# A two-helix grip on a SpoVG family protein

The target is a SpoVG family protein from an Elusimicrobiota bacterium, possibly a single domain of it. Its site spans strands and neighbouring loops, where a hydrophobic patch is bordered by charged side chains, mostly arginines. The binder is an 82-residue minibinder that lays two helices across this surface. All structures and binding outcomes here are computed, and none has been measured.

Target sequence: MERQKDMLGLETKVRVLREPMAFGSAHLLGFAELVIGGAFVIRDIRILKVGKDGGEAVFVAFPSRRWNGKGEEKKFYDVAFPITAESYRLATASILKAFEEAGAKA

Starting binder: DEEDYKRAIKEVMDFILEGLDELMLAIVRAIDEIDELIEEIKKKGGENKKILKFLKSLRKILKRMNNLLNSIYNIVAKIVNQ

Predicted starting complex, target first:
Amino acid sequence: MERQKDMLGLETKVRVLREPMAFGSAHLLGFAELVIGGAFVIRDIRILKVGKDGGEAVFVAFPSRRWNGKGEEKKFYDVAFPITAESYRLATASILKAFEEAGAKA
Amino acid sequence: DEEDYKRAIKEVMDFILEGLDELMLAIVRAIDEIDELIEEIKKKGGENKKILKFLKSLRKILKRMNNLLNSIYNIVAKIVNQ
């Protein structure tokens, strides 16, 4: 049942790059946009590959900024993201599903 | 004070890393748009081989720039993380 998805009104758009591009210690695979309730959009969501042969993982990274505070361990602050665990899971699952579907086109 | 100076350098380096992130993203988006344009031209029969060669050369330069920026990013990130 998609009751939680209906409540949030999530729509995703994914753009798959022609080839993975170096991005720090990871590779950038694509971009996503997340529309929430038909009213808000989060752009510049990154789809990243981390790891090496056999152990590679694909992650969704929401827009973030480097941490500039004193003595903190965190390096990044997400600036636009789902703030509950359930909404975060639904948003990332929707994006990854759209990414896989876009990559399966042939 | 030396600790204040060290802290100020770290803040500047963090700002540089943020700028490098933005540059790398912009370059990747530009490469993606070039790839779309190449595909569009190929659909029309690829009638202008000089334009395709130019676009592919530009793509190669941008990819080299992205690789260089990533090398700089990784060096600075190691310094900040020490």

Each round mutates the baseline, the best design so far. Target residues are marked as such; all others are the binder's.

## The hydrophobic patch and its rim

Round 1 makes Ile31Val, Glu39Gln and Asn67Asp. The original residues lie against target Met21, against target Arg18 and just within reach of target Ala22, respectively. Predicted affinity holds level, and the baseline stays. Each replacement keeps its partner, suggesting that these positions accept close substitutes.

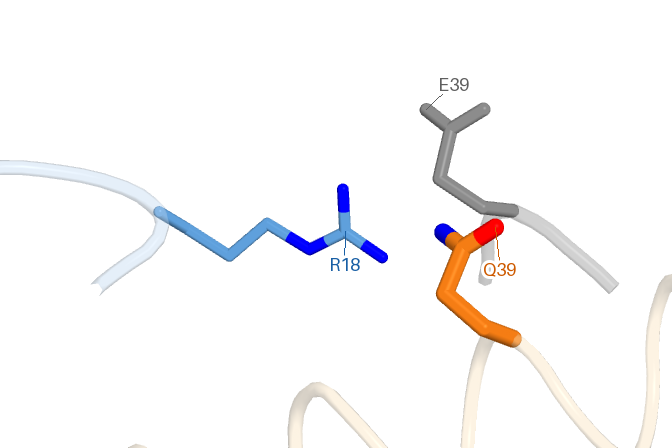
Glu39Gln beside target Arg18, with the old side chain gray, the new one orange and target residues blue. Here and below, any dashes link polar atoms that lie close in one sampled model; the discussion ignores those that don't recur across predictions.

Round 2 pairs Asp21Met with Val28Trp on helix 1. Asp21 grazes target Phe23, Arg66 and Phe76, while Val28 nestles among target Leu17, Met21, Leu28 and Phe31. Predicted affinity falls sharply, and no reliable binding arrangement emerges. Tryptophan may be too large for the valine's space, though the lost charge at 21 could also matter.

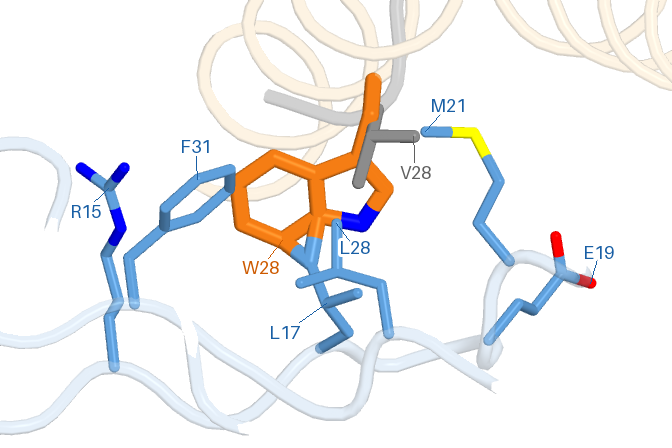
Val28Trp with target Leu17, Met21, Leu28 and Phe31.

Round 3 tries Val28Met in that patch, Glu18Asp at a salt bridge to target Arg65, and Ala77Asp at a position without a lasting contact. The set is predicted to diminish binding. Met28 trades target Leu17 and Phe31 for Phe23, Asp18 switches to target Arg66, and Asn70 loses its hold on target Ala22 and Phe23. The longer methionine may shift how the helices sit.

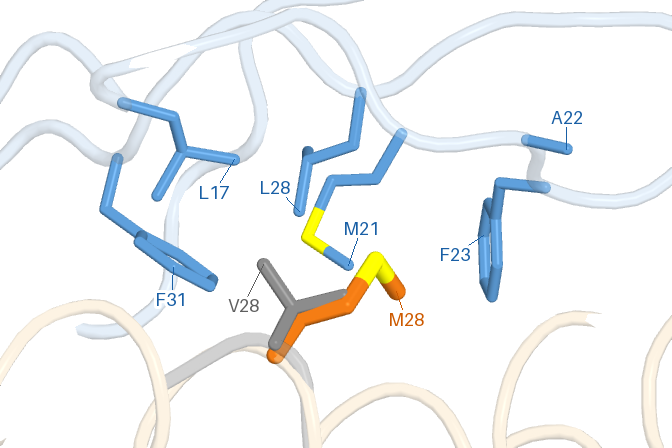
Val28Met with target Leu17, Met21, Phe23, Leu28 and Phe31.

Round 4 combines Asp21Tyr and Val28Tyr with Leu25Thr, replacing a leucine that rests on target Phe23 and Phe31. Predicted affinity falls. Tyr21 and Thr25 reach target Arg46, and Tyr28 hydrogen-bonds to the backbone of target Ala22, but it leaves target Leu17 and Phe31. The new polar contacts probably cannot repay the disturbed hydrophobic packing.

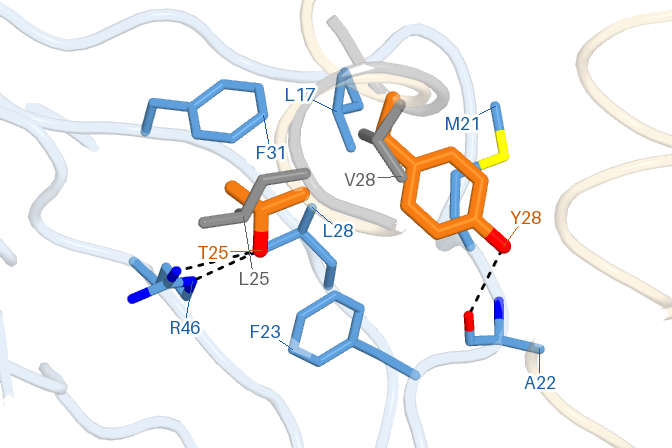
Val28Tyr and Leu25Thr with target Ala22, Phe23, Phe31 and Arg46.

In round 5, Met24Arg alters a contact with target Phe23, while Asp35Gly and Glu39Lys replace acids lying against target Arg18. Together they are predicted to diminish binding. Arg24 still meets the ring, but Gly35 and Lys39 only brush the arginine. Added positive charge likely suits this basic rim poorly, and glycine may loosen the helix.

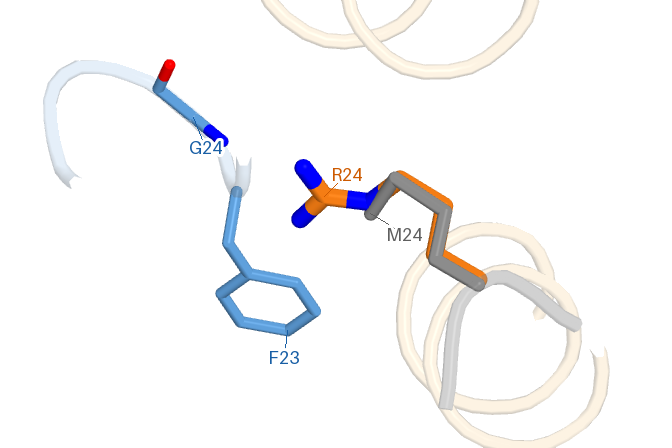
Met24Arg beside target Phe23 and Gly24.

## The backbone edge and the basic flank

Round 6 introduces Arg29Leu and Asn70Leu. Arg29 lies on target Phe31 and pairs with target Asp44; Asn70, on helix 2, hydrogen-bonds to the backbone of target Ala22, Phe23 and Gly24. Predicted affinity falls steeply, with no dependable placement of the binder. Leucine side chains cannot hydrogen-bond, so polar groups on the target may be left unsatisfied.

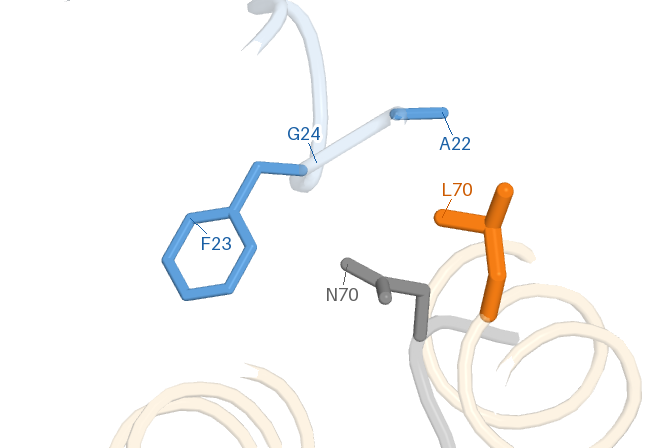
Asn70Leu beside target Ala22, Phe23 and Gly24.

Round 7 brings Asp14Asn, at the fringe of target Arg66, Trp67 and Asn68, and Ala77Glu, where alanine has no regular partner. Predicted affinity rises, and both mutations enter the baseline. Asn14 remains marginal and Glu77 only skims target Arg66. Attraction to this basic flank may help, but the contacts do not explain the gain.

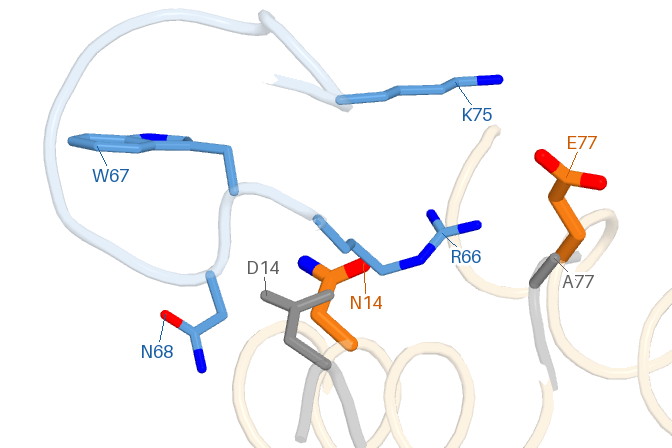
Asp14Asn and Ala77Glu with target Arg66, Trp67, Asn68 and Lys75.

Round 8 tests Leu17Tyr and Asn81Tyr. Leu17 leans on target Arg66, and Asn81 has no persistent contact in this baseline. The pair is predicted to diminish binding. Tyr81 finds target Lys75, but Tyr17 disengages, and the salt bridges from Glu18 to target Arg65 and Asp21 to target Arg66 vanish. Those losses plausibly outweigh the new contact.

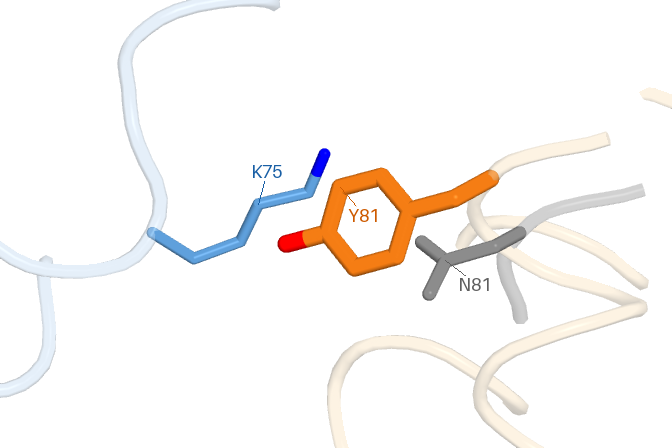
Asn81Tyr beside target Lys75.

Round 9 makes Asn14Tyr, near target Arg66 and Asn68, and Ile31Phe, against target Met21. A large fall in predicted affinity follows. Tyr14 moves to target Lys74, and Phe31 adds target Glu19. The rings may be awkwardly bulky, although the contacts offer no clear cause.

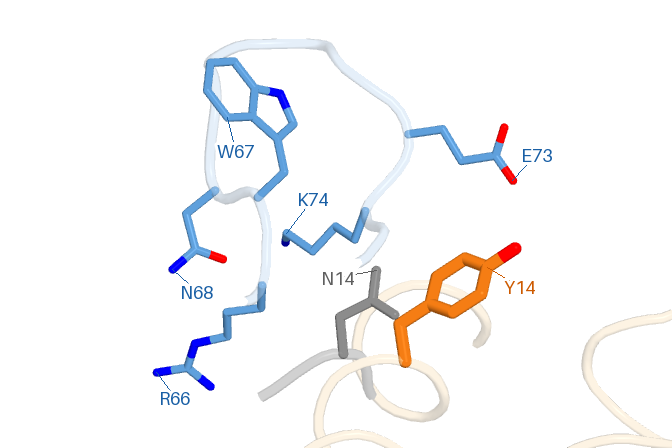
Asn14Tyr with target Arg66, Asn68 and Lys74.

Round 10 joins Glu11Ala, where glutamate scarcely reaches target Asn68, to Asn70Gln at the backbone edge. Predicted affinity falls sharply. Gln70 keeps a hydrogen bond to target Gly24 but loses those to target Ala22 and Phe23, and Asn66 also releases target Ala22. Glutamine offers the same amide on a longer arm, so spacing is the likely problem.

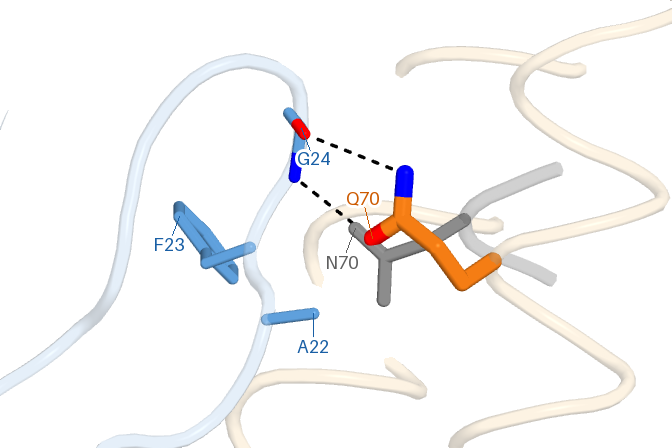
Asn70Gln beside target Ala22, Phe23 and Gly24.

Round 11 applies Asn14Leu beside the target loop around Asn68 and Glu18Trp at the salt bridge to target Arg65. These are predicted to diminish binding. Trp18 settles against target Arg66 and Phe76, while Leu17 and Tyr73 lose target Arg66. The ring appears to displace useful contacts as well as removing a complementary charge.

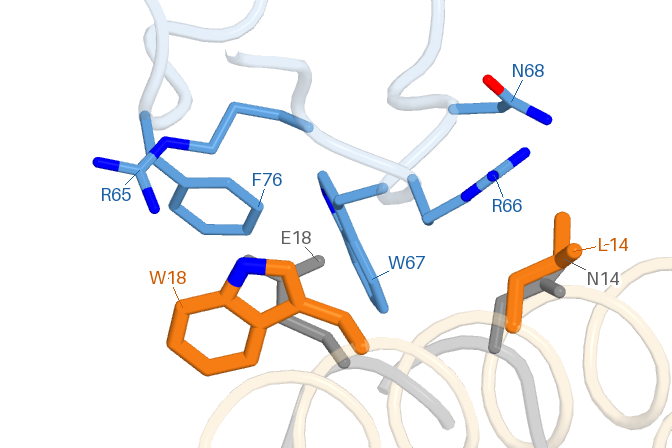
Glu18Trp and Asn14Leu with target Arg65, Arg66, Asn68 and Phe76.

## Along helix 1

Round 12 makes Arg29Asn and Asp32Gly, changing the salt-bridge partners of target Asp44 and Arg15. Predicted affinity is essentially unchanged, so neither is kept. Asn29 hydrogen-bonds to both target residues and still touches target Phe31, while Glu33 picks up target Arg15. These substitute contacts may cover for the withdrawn aspartate.

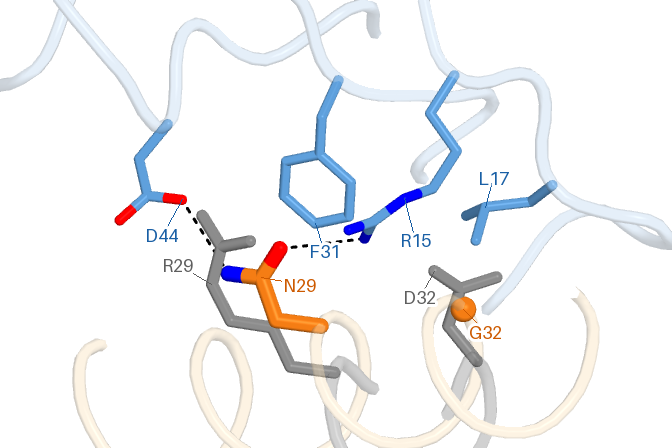
Arg29Asn and Asp32Gly with target Arg15, Phe31 and Asp44.

Round 13 combines Phe15Val, Glu36Asp and Asn74Asp. Phe15 rests on target Asn68, Glu36 packs and pairs with target Arg15, and Asn74 grazes target Gly24 and Ser25. The trio is predicted to diminish binding greatly. Asp36 keeps the salt bridge without the packing, Val15 hardly reaches its partner, and Asp74 drifts clear. Thinner packing may contribute, but no single cause stands out.

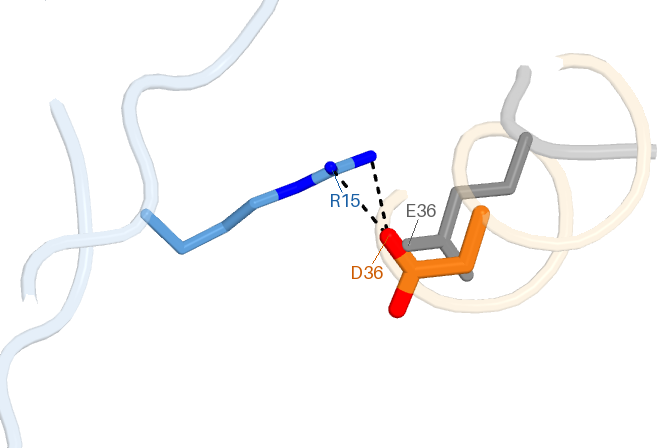
Glu36Asp beside target Arg15.

Round 14 makes Asp21Glu at a salt bridge to target Arg66, Val28Ile in the hydrophobic patch, and Glu33Arg at a position with no stable contact. The combination is predicted to boost binding and becomes the baseline. Glu21 keeps the bridge and now lies against target Phe23 and Phe76, while Glu77 also pairs with target Arg66. Ile28 retains target Leu17, Met21 and Leu28 but not Phe31, and Arg33 stays free. Modest lengthening with unchanged chemistry may improve the fit, even though Asn70 gives up its hydrogen bonds to target Ala22 and Phe23.

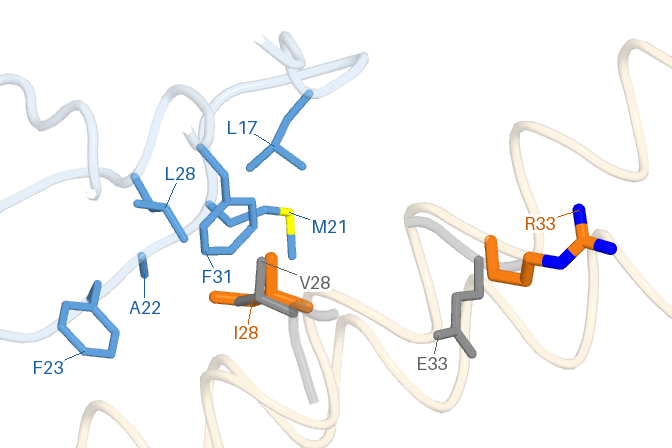
Val28Ile and Glu33Arg, with target Leu17, Met21, Leu28 and Phe31.

Round 15 tries Asp1Ser, Arg7Glu and Ser71Ala; of the old residues, only Arg7 engages the target, at its Lys70. Predicted affinity barely moves, and the baseline stands. Glu7 only brushes the lysine, suggesting that this outlying contact contributes little.

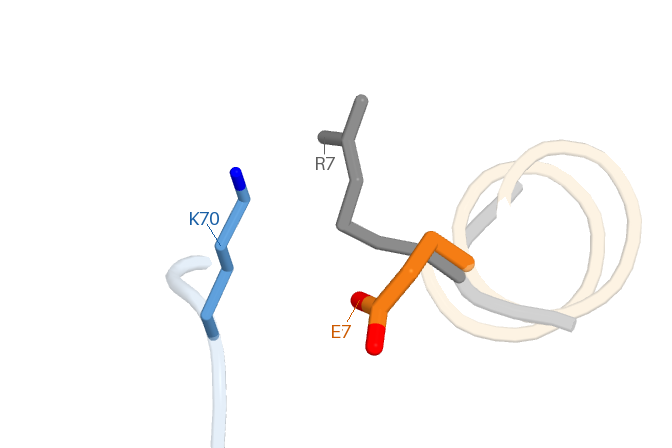
Arg7Glu beside target Lys70.

Round 16 pairs Asp1Ser, away from the interface, with Glu39Asp, where glutamate packs and forms a salt bridge with target Arg18. Predicted affinity stays about the same, and neither is adopted. Asp39 preserves the bridge, so length seems unimportant here.

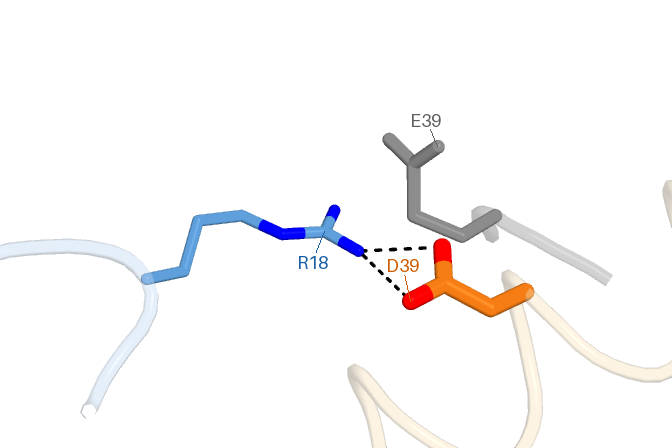
Glu39Asp beside target Arg18.

## What the site asks of a binder

The best design comes from round 14 and carries Asp14Asn, Asp21Glu, Val28Ile, Glu33Arg and Ala77Glu. Its predicted affinity is far above the starting binder's, and its interface is modelled with confidence.

Final binder: DEEDYKRAIKEVMNFILEGLEELMLAIIRAIDRIDELIEEIKKKGGENKKILKFLKSLRKILKRMNNLLNSIYNIVEKIVNQ

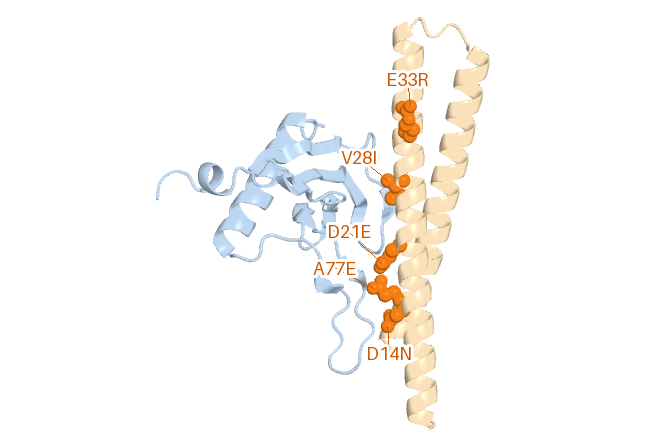
The final complex, with the target pale blue, the binder pale orange and side chains that differ from the start as orange spheres.

Because mutations came in groups, lessons about single positions remain inferences. The predictions favor an aliphatic centre: Met24 and Leu25 on target Phe23, and a compact branched residue such as Ile28 among target Leu17, Met21 and Leu28. On helix 2, they favor the short amides of Asn66 and Asn70 against the target backbone from Ala22 to Gly24.

Around that centre, they favor acids facing arginines: Glu18 for target Arg65, Glu21 and Glu77 for target Arg66, and an acidic stretch from 32 to 39 for target Arg15 and Arg18. Leu17 and Phe15 supply packing on target Arg66 and Asn68, and a polar residue at 29 suits target Asp44. Positions 1, 7 and 71 look permissive.

The predictions argue against aromatic replacements at 14, 17, 18, 21, 28 and 31, methionine at 28, leucine or glutamine at 70, and stripping the acids opposite target Arg18 together.